# Fitting a nanobody to a CFA20 domain

The surface this nanobody covered on its target, a CFA20 domain-containing protein from Protostomia, was a stretch of beta strands bordered by loops. It was rich in lysine and arginine, with hydrophobic side chains scattered among the charges.

Target sequence: MLNHAMIRSEMFRNTFQSGFLSVLFSVGTKPLQLWDKKVRNGHIKRITDSDIQSLVLELLGNNVSTTYISCPADPRKSLGIKLPFLVLIVKNLKKYFTFEIQILDDAGIKRRFRASNYQSTTRVKPFICTMPLRLDENWNNVFFNVADFTKRAYGTNFVEVLRIQVHANCRIRRIYFCDRLYSDDELPAEFKLYLPVESNRSA

Starting nanobody: QLQLVESGGGLVQAGGSMRLSCAASGSIIGYIVGWHRQAPGKQRELVAAIQNKVTDYDDSVKGRFTISRDNTKNTVYLQMNSLKVEDTAVYYCARSRWDIMDFDYWGQGTQVTVSS

Folding the sequences together gives this model.
């Protein structure tokens, strides 16, 4: 007998996953189709970025905690993404910036990883690990190996991604997951940034 | 709709012990359950949290408080030992589906008063 709650609650869990899985692309018809958004004293807008001469999603807010996007949009659902590498293509606006990812490990524990450019040290608590995020000027290819961090922080194995949340302040080109590290030559053109970005920015 | 009902609060002398219970009307398996407290004039703060067999505590209560659960009774407990006057607060039970940052169901609270 199938568990109806499991089937209805996991978007990608029962699909074959390899290569790339994109959850946000700023040029697409509906870049926030999979996302819920919250805005207070700020904006979330699609604009043209002069440095890459293309559409990007801009998140600005006076308070990073109150302007953000969250995926999946439906709070009753989770992603079920088994690909261990998260990549964010984001522009440093020289303002506070945070992203978070929630995962399930093989101990059955839901763990949150939060990376912030205003965090000075890594702190590991049983349910949340907070860590510094260093951004170069302009556009960045932020690389996060979720499986490695789960093992390093908790001594457990990554099972799947449940949710991802991105806060102000940034511009976003694409957010995707992948099964391994890809070189520039291997990366499909649609996943490249038109301007050079520093690779290997995993923590 | 999930309901959380706290019990076990009351008046206790400093140095004493007290056990709070949080009875859930539905399953808490797979969720994070937390005990929070709010002292007069202060913000509500997370005191202890449990998910499966994993627990976490605020530094102010480590070694004195123990969170535990009984899955057959859908009940979470907070054993409070070596109580201090500073522990005086309304204690709330709460549940979260995703993490300790976003509790979506709250109990009504139970008063704990620690006298010197």
């Amino acid at each position: 007998m199938l568990n109806h709650a499991m089937i209805r609650s996991e978007m990608f869990r029962n699909t074959f996953q390899s290569g790339f899985l994109s959850v946000l692309f700023s040029v697409g018809t509906k870049p926030l189709q999979l996302w819920d958004k919250k805005v207070r004293n700020g904006h979330i807008k699609r604009i043209t970025d002069s440095d890459i001469q293309s559409l990007v999603l801009e998140l600005l807010g006076n308070n990073v905690s109150t302007t953000y996007i969250s995926c999946p949009a439906d709070p009753r659902k989770s992603l079920g993404i088994k690909l261990p590498f998260l990549v964010l293509i984001v522009k440093n606006l020289k303002k506070y910036f945070t992203f978070e990812i929630q995962i399930l490990d093989d101990a059955g524990i839901k763990r949150r990883f939060r990376a912030s450019n205003y965090q000075s040290t890594t702190r590991v608590k049983p349910f949340i690990c907070t860590m510094p995020l260093r951004l170069d000027e302009n556009w960045n290819n932020v690389f996060f190996n979720v499986a490695d961090f789960t093992k390093r922080a908790y001594g457990t194995n990554f099972v799947e991604v449940l949710r991802i949340q991105v806060h102000a302040n940034c511009r976003i080109r694409r957010i995707y997951f992948c099964d391994r590290l890809y070189s520039d030559d291997e990366l499909p053109a649609e996943f490249k940034l038109y301007l050079p970005v520093e690779s290997n920015r995993s923590a | 709709q999930l309901q959380l009902v706290e019990s076990g609060g009351g008046l206790v002398q400093a140095g004493g012990s007290m056990r709070l219970s949080c009875a859930a009307s539905g399953s808490i398996i797979g969720y994070i359950v937390g005990w929070h407290r709010q002292a007069p004039g202060k913000q509500r703060e997370l005191v202890a949290a449990i998910q499966n067999k994993v627990t976490d505590y605020d530094d102010s209560v480590k070694g004195r408080f123990t969170i535990s659960r009984d899955n057959t009774k859908n009940t979470v407990y907070l054993q409070m030992n070596s109580l201090k006057v500073e522990d005086t607060a309304v204690y709330y039970c709460a549940r979260s589906r995703w993490d300790i940052m976003d509790f979506d169901y709250w109990g009504q609270g139970t008063q704990v008063t620690v006298s010197s």

All structures and the effect of every swap came from computational prediction, not measurement. Each mutant was made from, and compared with, the best design so far, called the reference. Numbering runs sequentially along each chain rather than following an antibody scheme, and all swaps were in the binder.

## 1. p.Trp98Met

Trp98, in the binder's CDR3, lay against target Lys77, Ser78, Leu162 and Arg163. For p.Trp98Met, predicted binding was lower. The mutant could not be placed on the target with confidence, so it offered no contacts to explain the drop. The starting design remained the reference.

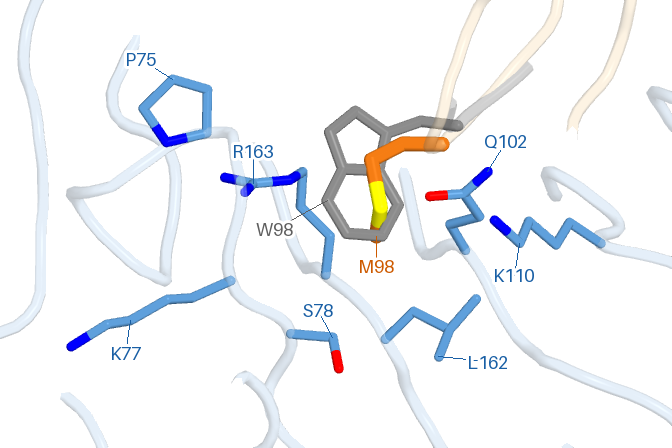
Close-up of p.Trp98Met, with the old side chain in gray, the new one in orange, and target residues including Lys77, Leu162 and Arg163 in blue. Throughout, dashed lines are the polar contacts of just the one model drawn; the text follows the consensus of the predictions, so the two can differ.

## 2. p.Asp99Gly

Next along CDR3, Asp99 formed a salt bridge with target Arg112. The binder bearing p.Asp99Gly was predicted to engage the target more tightly, and it became the reference.

Gly99 only grazed target Gln102 and Arg112, but its neighbors gained contacts. Binder Asp102 now paired with Arg112, while binder Arg97 and Met101 met target Arg76 and Arg114, respectively. Glycine's backbone freedom may have let the loop settle into a better fit.

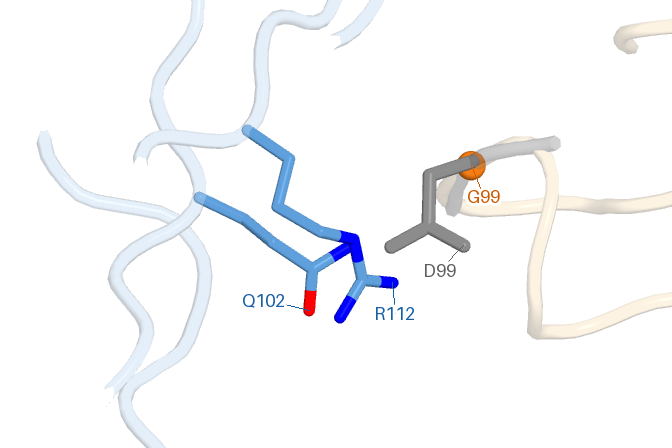
The p.Asp99Gly swap beside target Gln102 and Arg112.

## 3. p.Ile32Leu

Ile32, in CDR1, had no consistent contact with the target. Relative to the reference, p.Ile32Leu made the nanobody a better predicted binder, and the swap was carried forward.

Leu32 reached target Phe127, and binder Ile100 gained a backbone hydrogen bond to target Arg112. Moving the side chain's branch farther from the backbone probably helped it meet the hydrophobic ring.

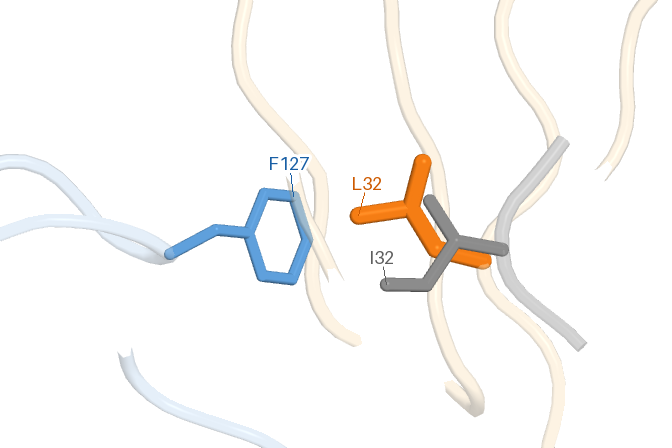
The p.Ile32Leu swap with target Phe127.

## 4. p.Arg97Val

Arg97 of CDR3 rested against target Arg76 and hydrogen-bonded through its backbone to target Lys110. For p.Arg97Val, computed binding was much lower.

Valine kept the backbone bond, but neither it nor binder Trp98 touched Arg76, and the bond from binder Ile100 to target Arg112 disappeared. Despite the positive charge nearby, arginine's long side chain seemed to support the loop in a way that short, branched valine could not.

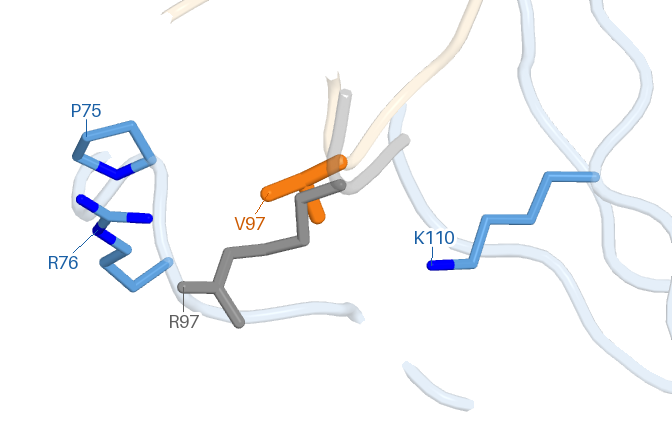
The p.Arg97Val swap near target Pro75, Arg76 and Lys110.

## 5. p.Trp98Ser

By now, binder Trp98 nestled among target Arg76, Lys77, Ser78, Leu162 and Arg163. It also hydrogen-bonded to the backbone of target Pro75 and, through its own backbone, to target Gln102. The binder bearing p.Trp98Ser was predicted to hold on far less tightly than the reference.

No reliable binding arrangement emerged. Serine presumably could not replace the packing of the broad indole ring.

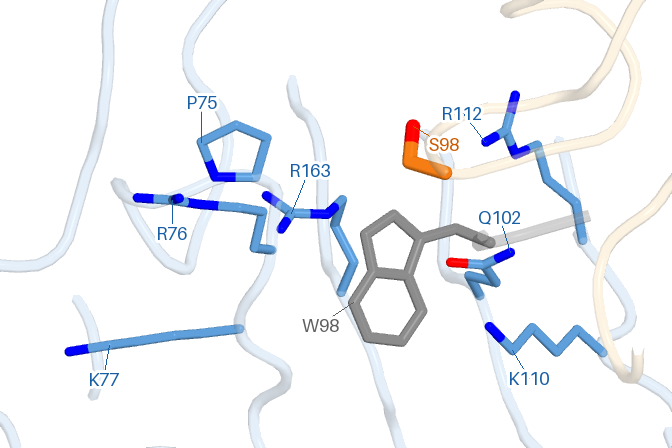
The p.Trp98Ser swap amid target residues including Pro75, Arg76, Lys77 and Arg163.

## 6. p.Gly99Asp

Binder Gly99 only brushed target Lys110 in the reference. Restoring the original residue with p.Gly99Asp made a poorer binder in the model, so glycine stayed.

The salt bridge from position 99 to target Arg112 returned. However, binder Trp98 lost its packing with target Arg76 and its bond to target Gln102, and binder Ala49 parted from target Phe127. An attractive charge pair apparently cost more in surrounding fit than it repaid.

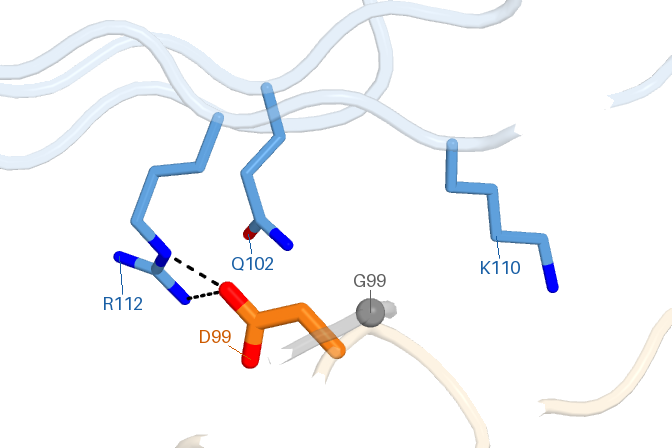
The p.Gly99Asp swap alongside target Gln102, Lys110 and Arg112.

## 7. p.Tyr57Phe

Tyr57, in CDR2, made no lasting contact with the target. For p.Tyr57Phe, predicted binding held about steady, and the reference was kept. Phenylalanine merely skimmed target Lys125, suggesting that the missing hydroxyl had contributed little.

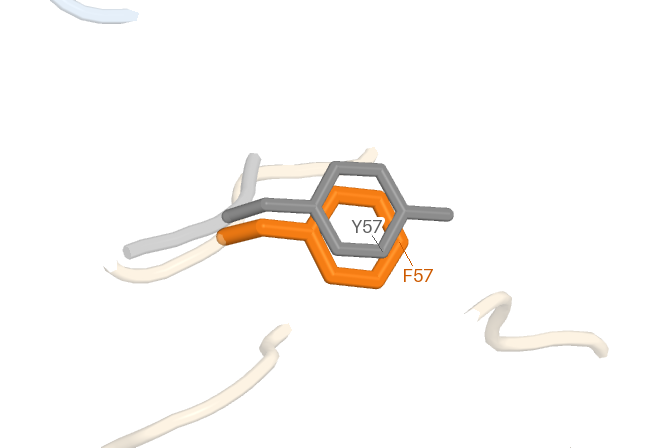
The p.Tyr57Phe swap, with no target residue close enough to draw.

## 8. p.Asp102Gly

Asp102 of the binder's CDR3 held a salt bridge with target Arg112. The binder bearing p.Asp102Gly was expected to engage the target far less tightly than the reference.

Its position on the target became uncertain. With binder Asp99 already gone, the swap likely left Arg112 without an acidic partner, and another glycine may also have made the loop too loose.

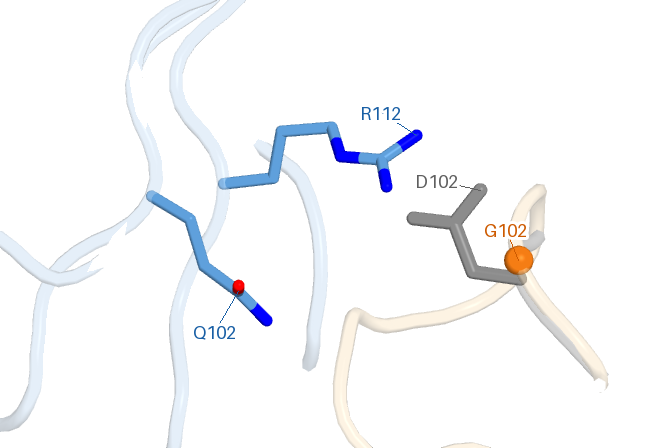
The binder's p.Asp102Gly swap next to target Gln102 and Arg112.

## 9. p.Leu32Phe

Binder Leu32 leaned on target Phe127. Relative to the reference, p.Leu32Phe gave a roughly equivalent predicted binder, and leucine was retained.

The larger ring touched target Lys110 as well as Phe127. Meanwhile, binder Ala49 and Trp98 lost their packing with target Phe127 and Arg76, respectively, and binder Ile100 lost its bond to target Arg112. The gains and losses plausibly canceled.

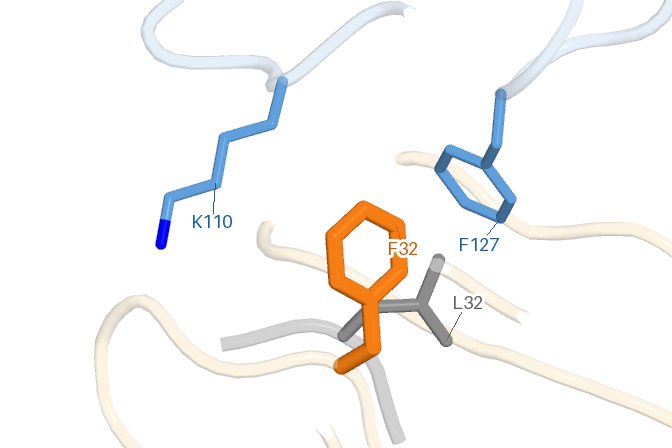
The p.Leu32Phe swap with target Lys110 and Phe127.

## 10. p.Tyr57Gln

Binder Tyr57 still lacked a regular partner on the target. For p.Tyr57Gln, modelled binding was essentially unchanged. Glutamine found no partner either, so an aromatic ring seemed unnecessary here. The reference kept its tyrosine.

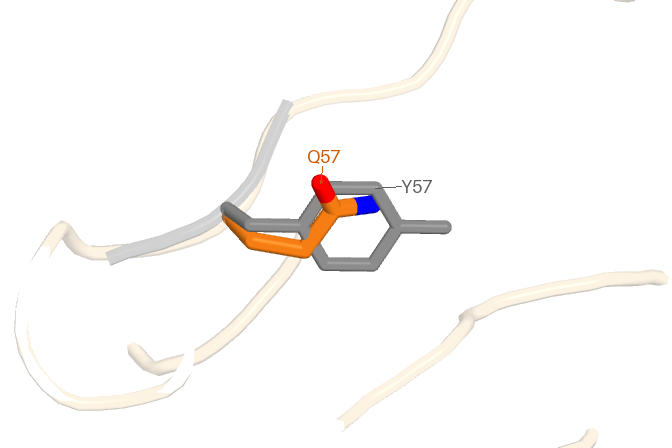
The p.Tyr57Gln swap, with no target residue near enough to appear.

## 11. p.Trp98Tyr

Binder Trp98 spanned the target's Pro75 to Ser78 loop and its strand residues Leu162 and Arg163. With p.Trp98Tyr, the nanobody was predicted to bind much less tightly than the reference.

Tyrosine packed against the same residues and hydrogen-bonded to the backbone of target Arg76, Lys77 and Ser78. Gone were the bonds to target Pro75 and Gln102, along with the one from binder Gly30 to target Lys110. The particular geometry of tryptophan's contacts may have mattered more than aromatic character alone.

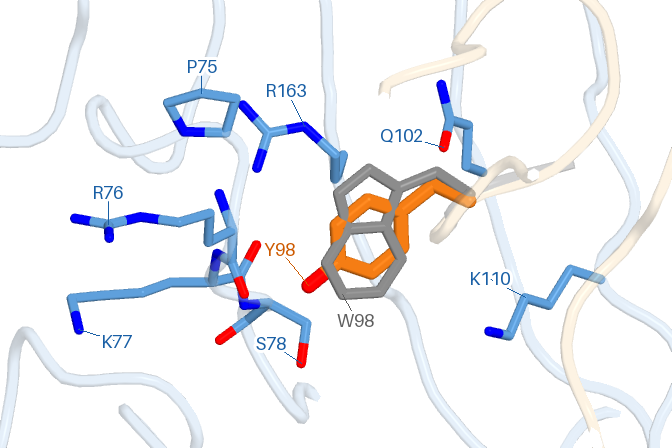
The p.Trp98Tyr swap by target residues including Pro75, Arg76, Lys77 and Ser78.

## 12. p.Met101Glu

Met101 of CDR3 made only glancing contact with target Arg112 and Arg114. Relative to the reference, p.Met101Glu produced a better predicted binder, which became the new reference.

Glu101 formed a salt bridge with target Arg114. It also sat close to the negative charge of target Glu100, but the attraction apparently outweighed that repulsion.

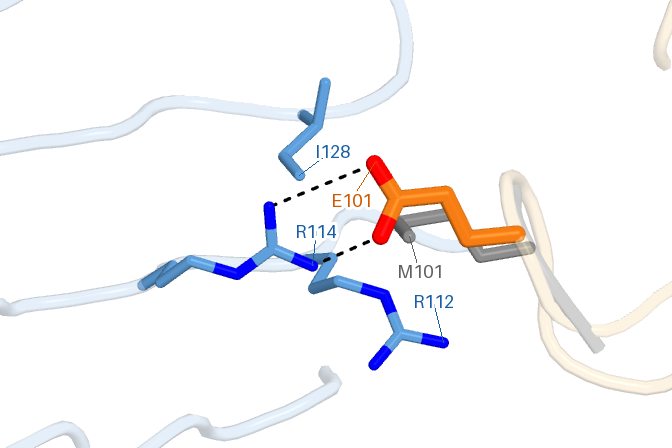
The p.Met101Glu swap near target Arg112, Arg114 and Ile128.

## 13. p.Trp98Pro

In the new reference, binder Trp98 kept its earlier contacts and also pressed against target Lys110. For p.Trp98Pro, computed binding fell sharply.

The prediction yielded no trustworthy complex. Proline removes the indole and restricts the backbone, and either change could have disrupted CDR3.

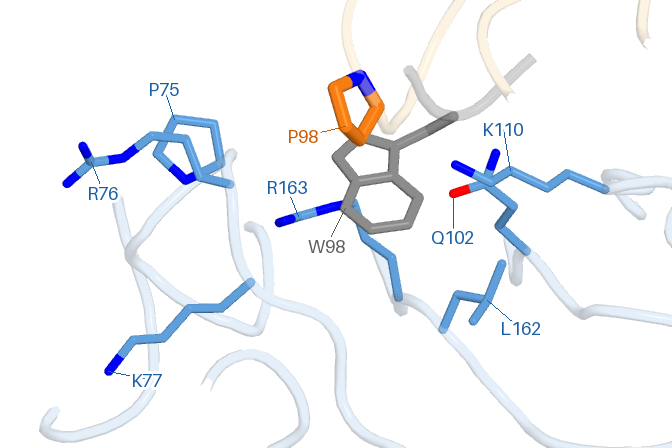
The p.Trp98Pro swap among target residues including Pro75, Lys110, Leu162 and Arg163.

## 14. p.Trp98Asn

Binder Trp98 combined broad packing with hydrogen bonds to target Pro75 and Gln102. The binder bearing p.Trp98Asn engaged the target less tightly in the model, so tryptophan stayed.

Asparagine preserved those bonds and added a backbone bond to target Arg112, but packed only against target Arg163. Binder Gly30 lost its bond to target Lys110, binder Gln51 stopped packing there, and binder Asp102 lost a hydrogen bond to target Gln102. Polar contacts seemingly could not make up for the missing ring.

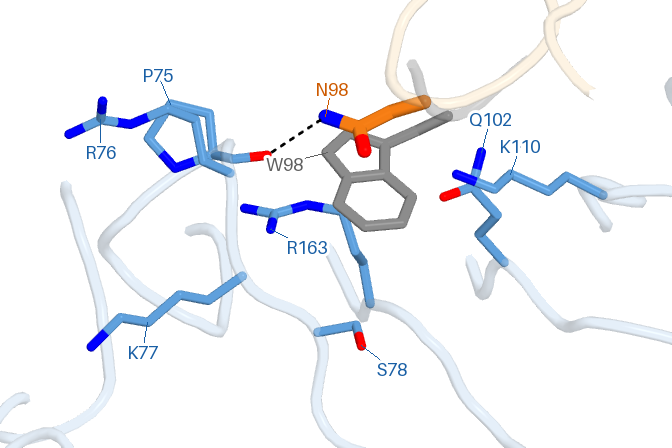
The p.Trp98Asn swap with target residues including Pro75, Gln102 and Arg163.

## 15. p.Thr55Val

Thr55, in CDR2, lightly touched target Pro126 and Phe127. Relative to the reference, p.Thr55Val made an about equally good predicted binder and was not adopted. Valine's contact was just as faint, probably too faint for its added hydrophobicity to matter.

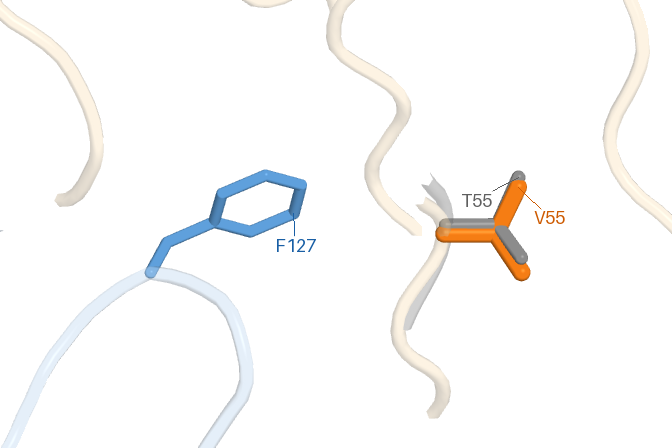
The p.Thr55Val swap beside target Phe127.

## What this target wants from a binder

The best design carried p.Ile32Leu + p.Asp99Gly + p.Met101Glu. Its interface was modelled with confidence, and its predicted binding was far better than that of the starting nanobody.

Final sequence: QLQLVESGGGLVQAGGSMRLSCAASGSIIGYLVGWHRQAPGKQRELVAAIQNKVTDYDDSVKGRFTISRDNTKNTVYLQMNSLKVEDTAVYYCARSRWGIEDFDYWGQGTQVTVSS

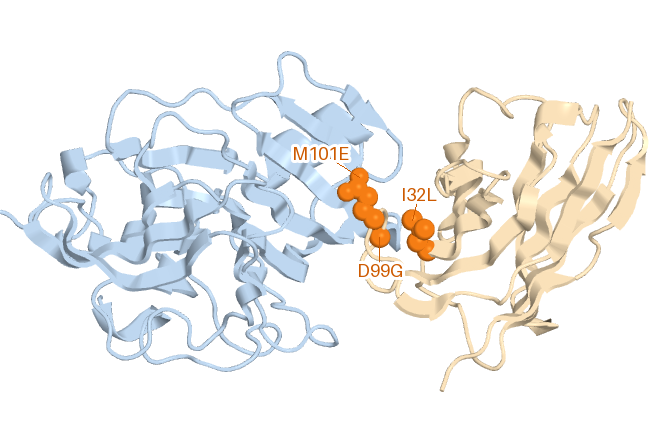
The whole final complex, with the target in pale blue, the binder in pale orange, and the side chains that differ from the start as orange spheres.

In the binder's CDR3, the predictions favored tryptophan at 98, supplying both broad packing and hydrogen bonds, flanked by a long arginine at 97 and a flexible glycine at 99. They also favored acidic side chains at binder positions 101 and 102, facing target Arg114 and Arg112.

Around target Phe127, they favored leucine at binder position 32, with phenylalanine about as good. Binder Ala49, Gln51, Val54, Asp56 and Ile100 also touched that ring, and Asp56 paired with target Lys125, though none of these was varied. The swaps at binder positions 55 and 57 made little difference.

The predictions argued against replacing binder Trp98, shortening Arg97 to valine, or trading Asp102 for glycine. They also disfavored aspartate at 99: even on this positively charged surface, the value of an acidic side chain depended on where it sat.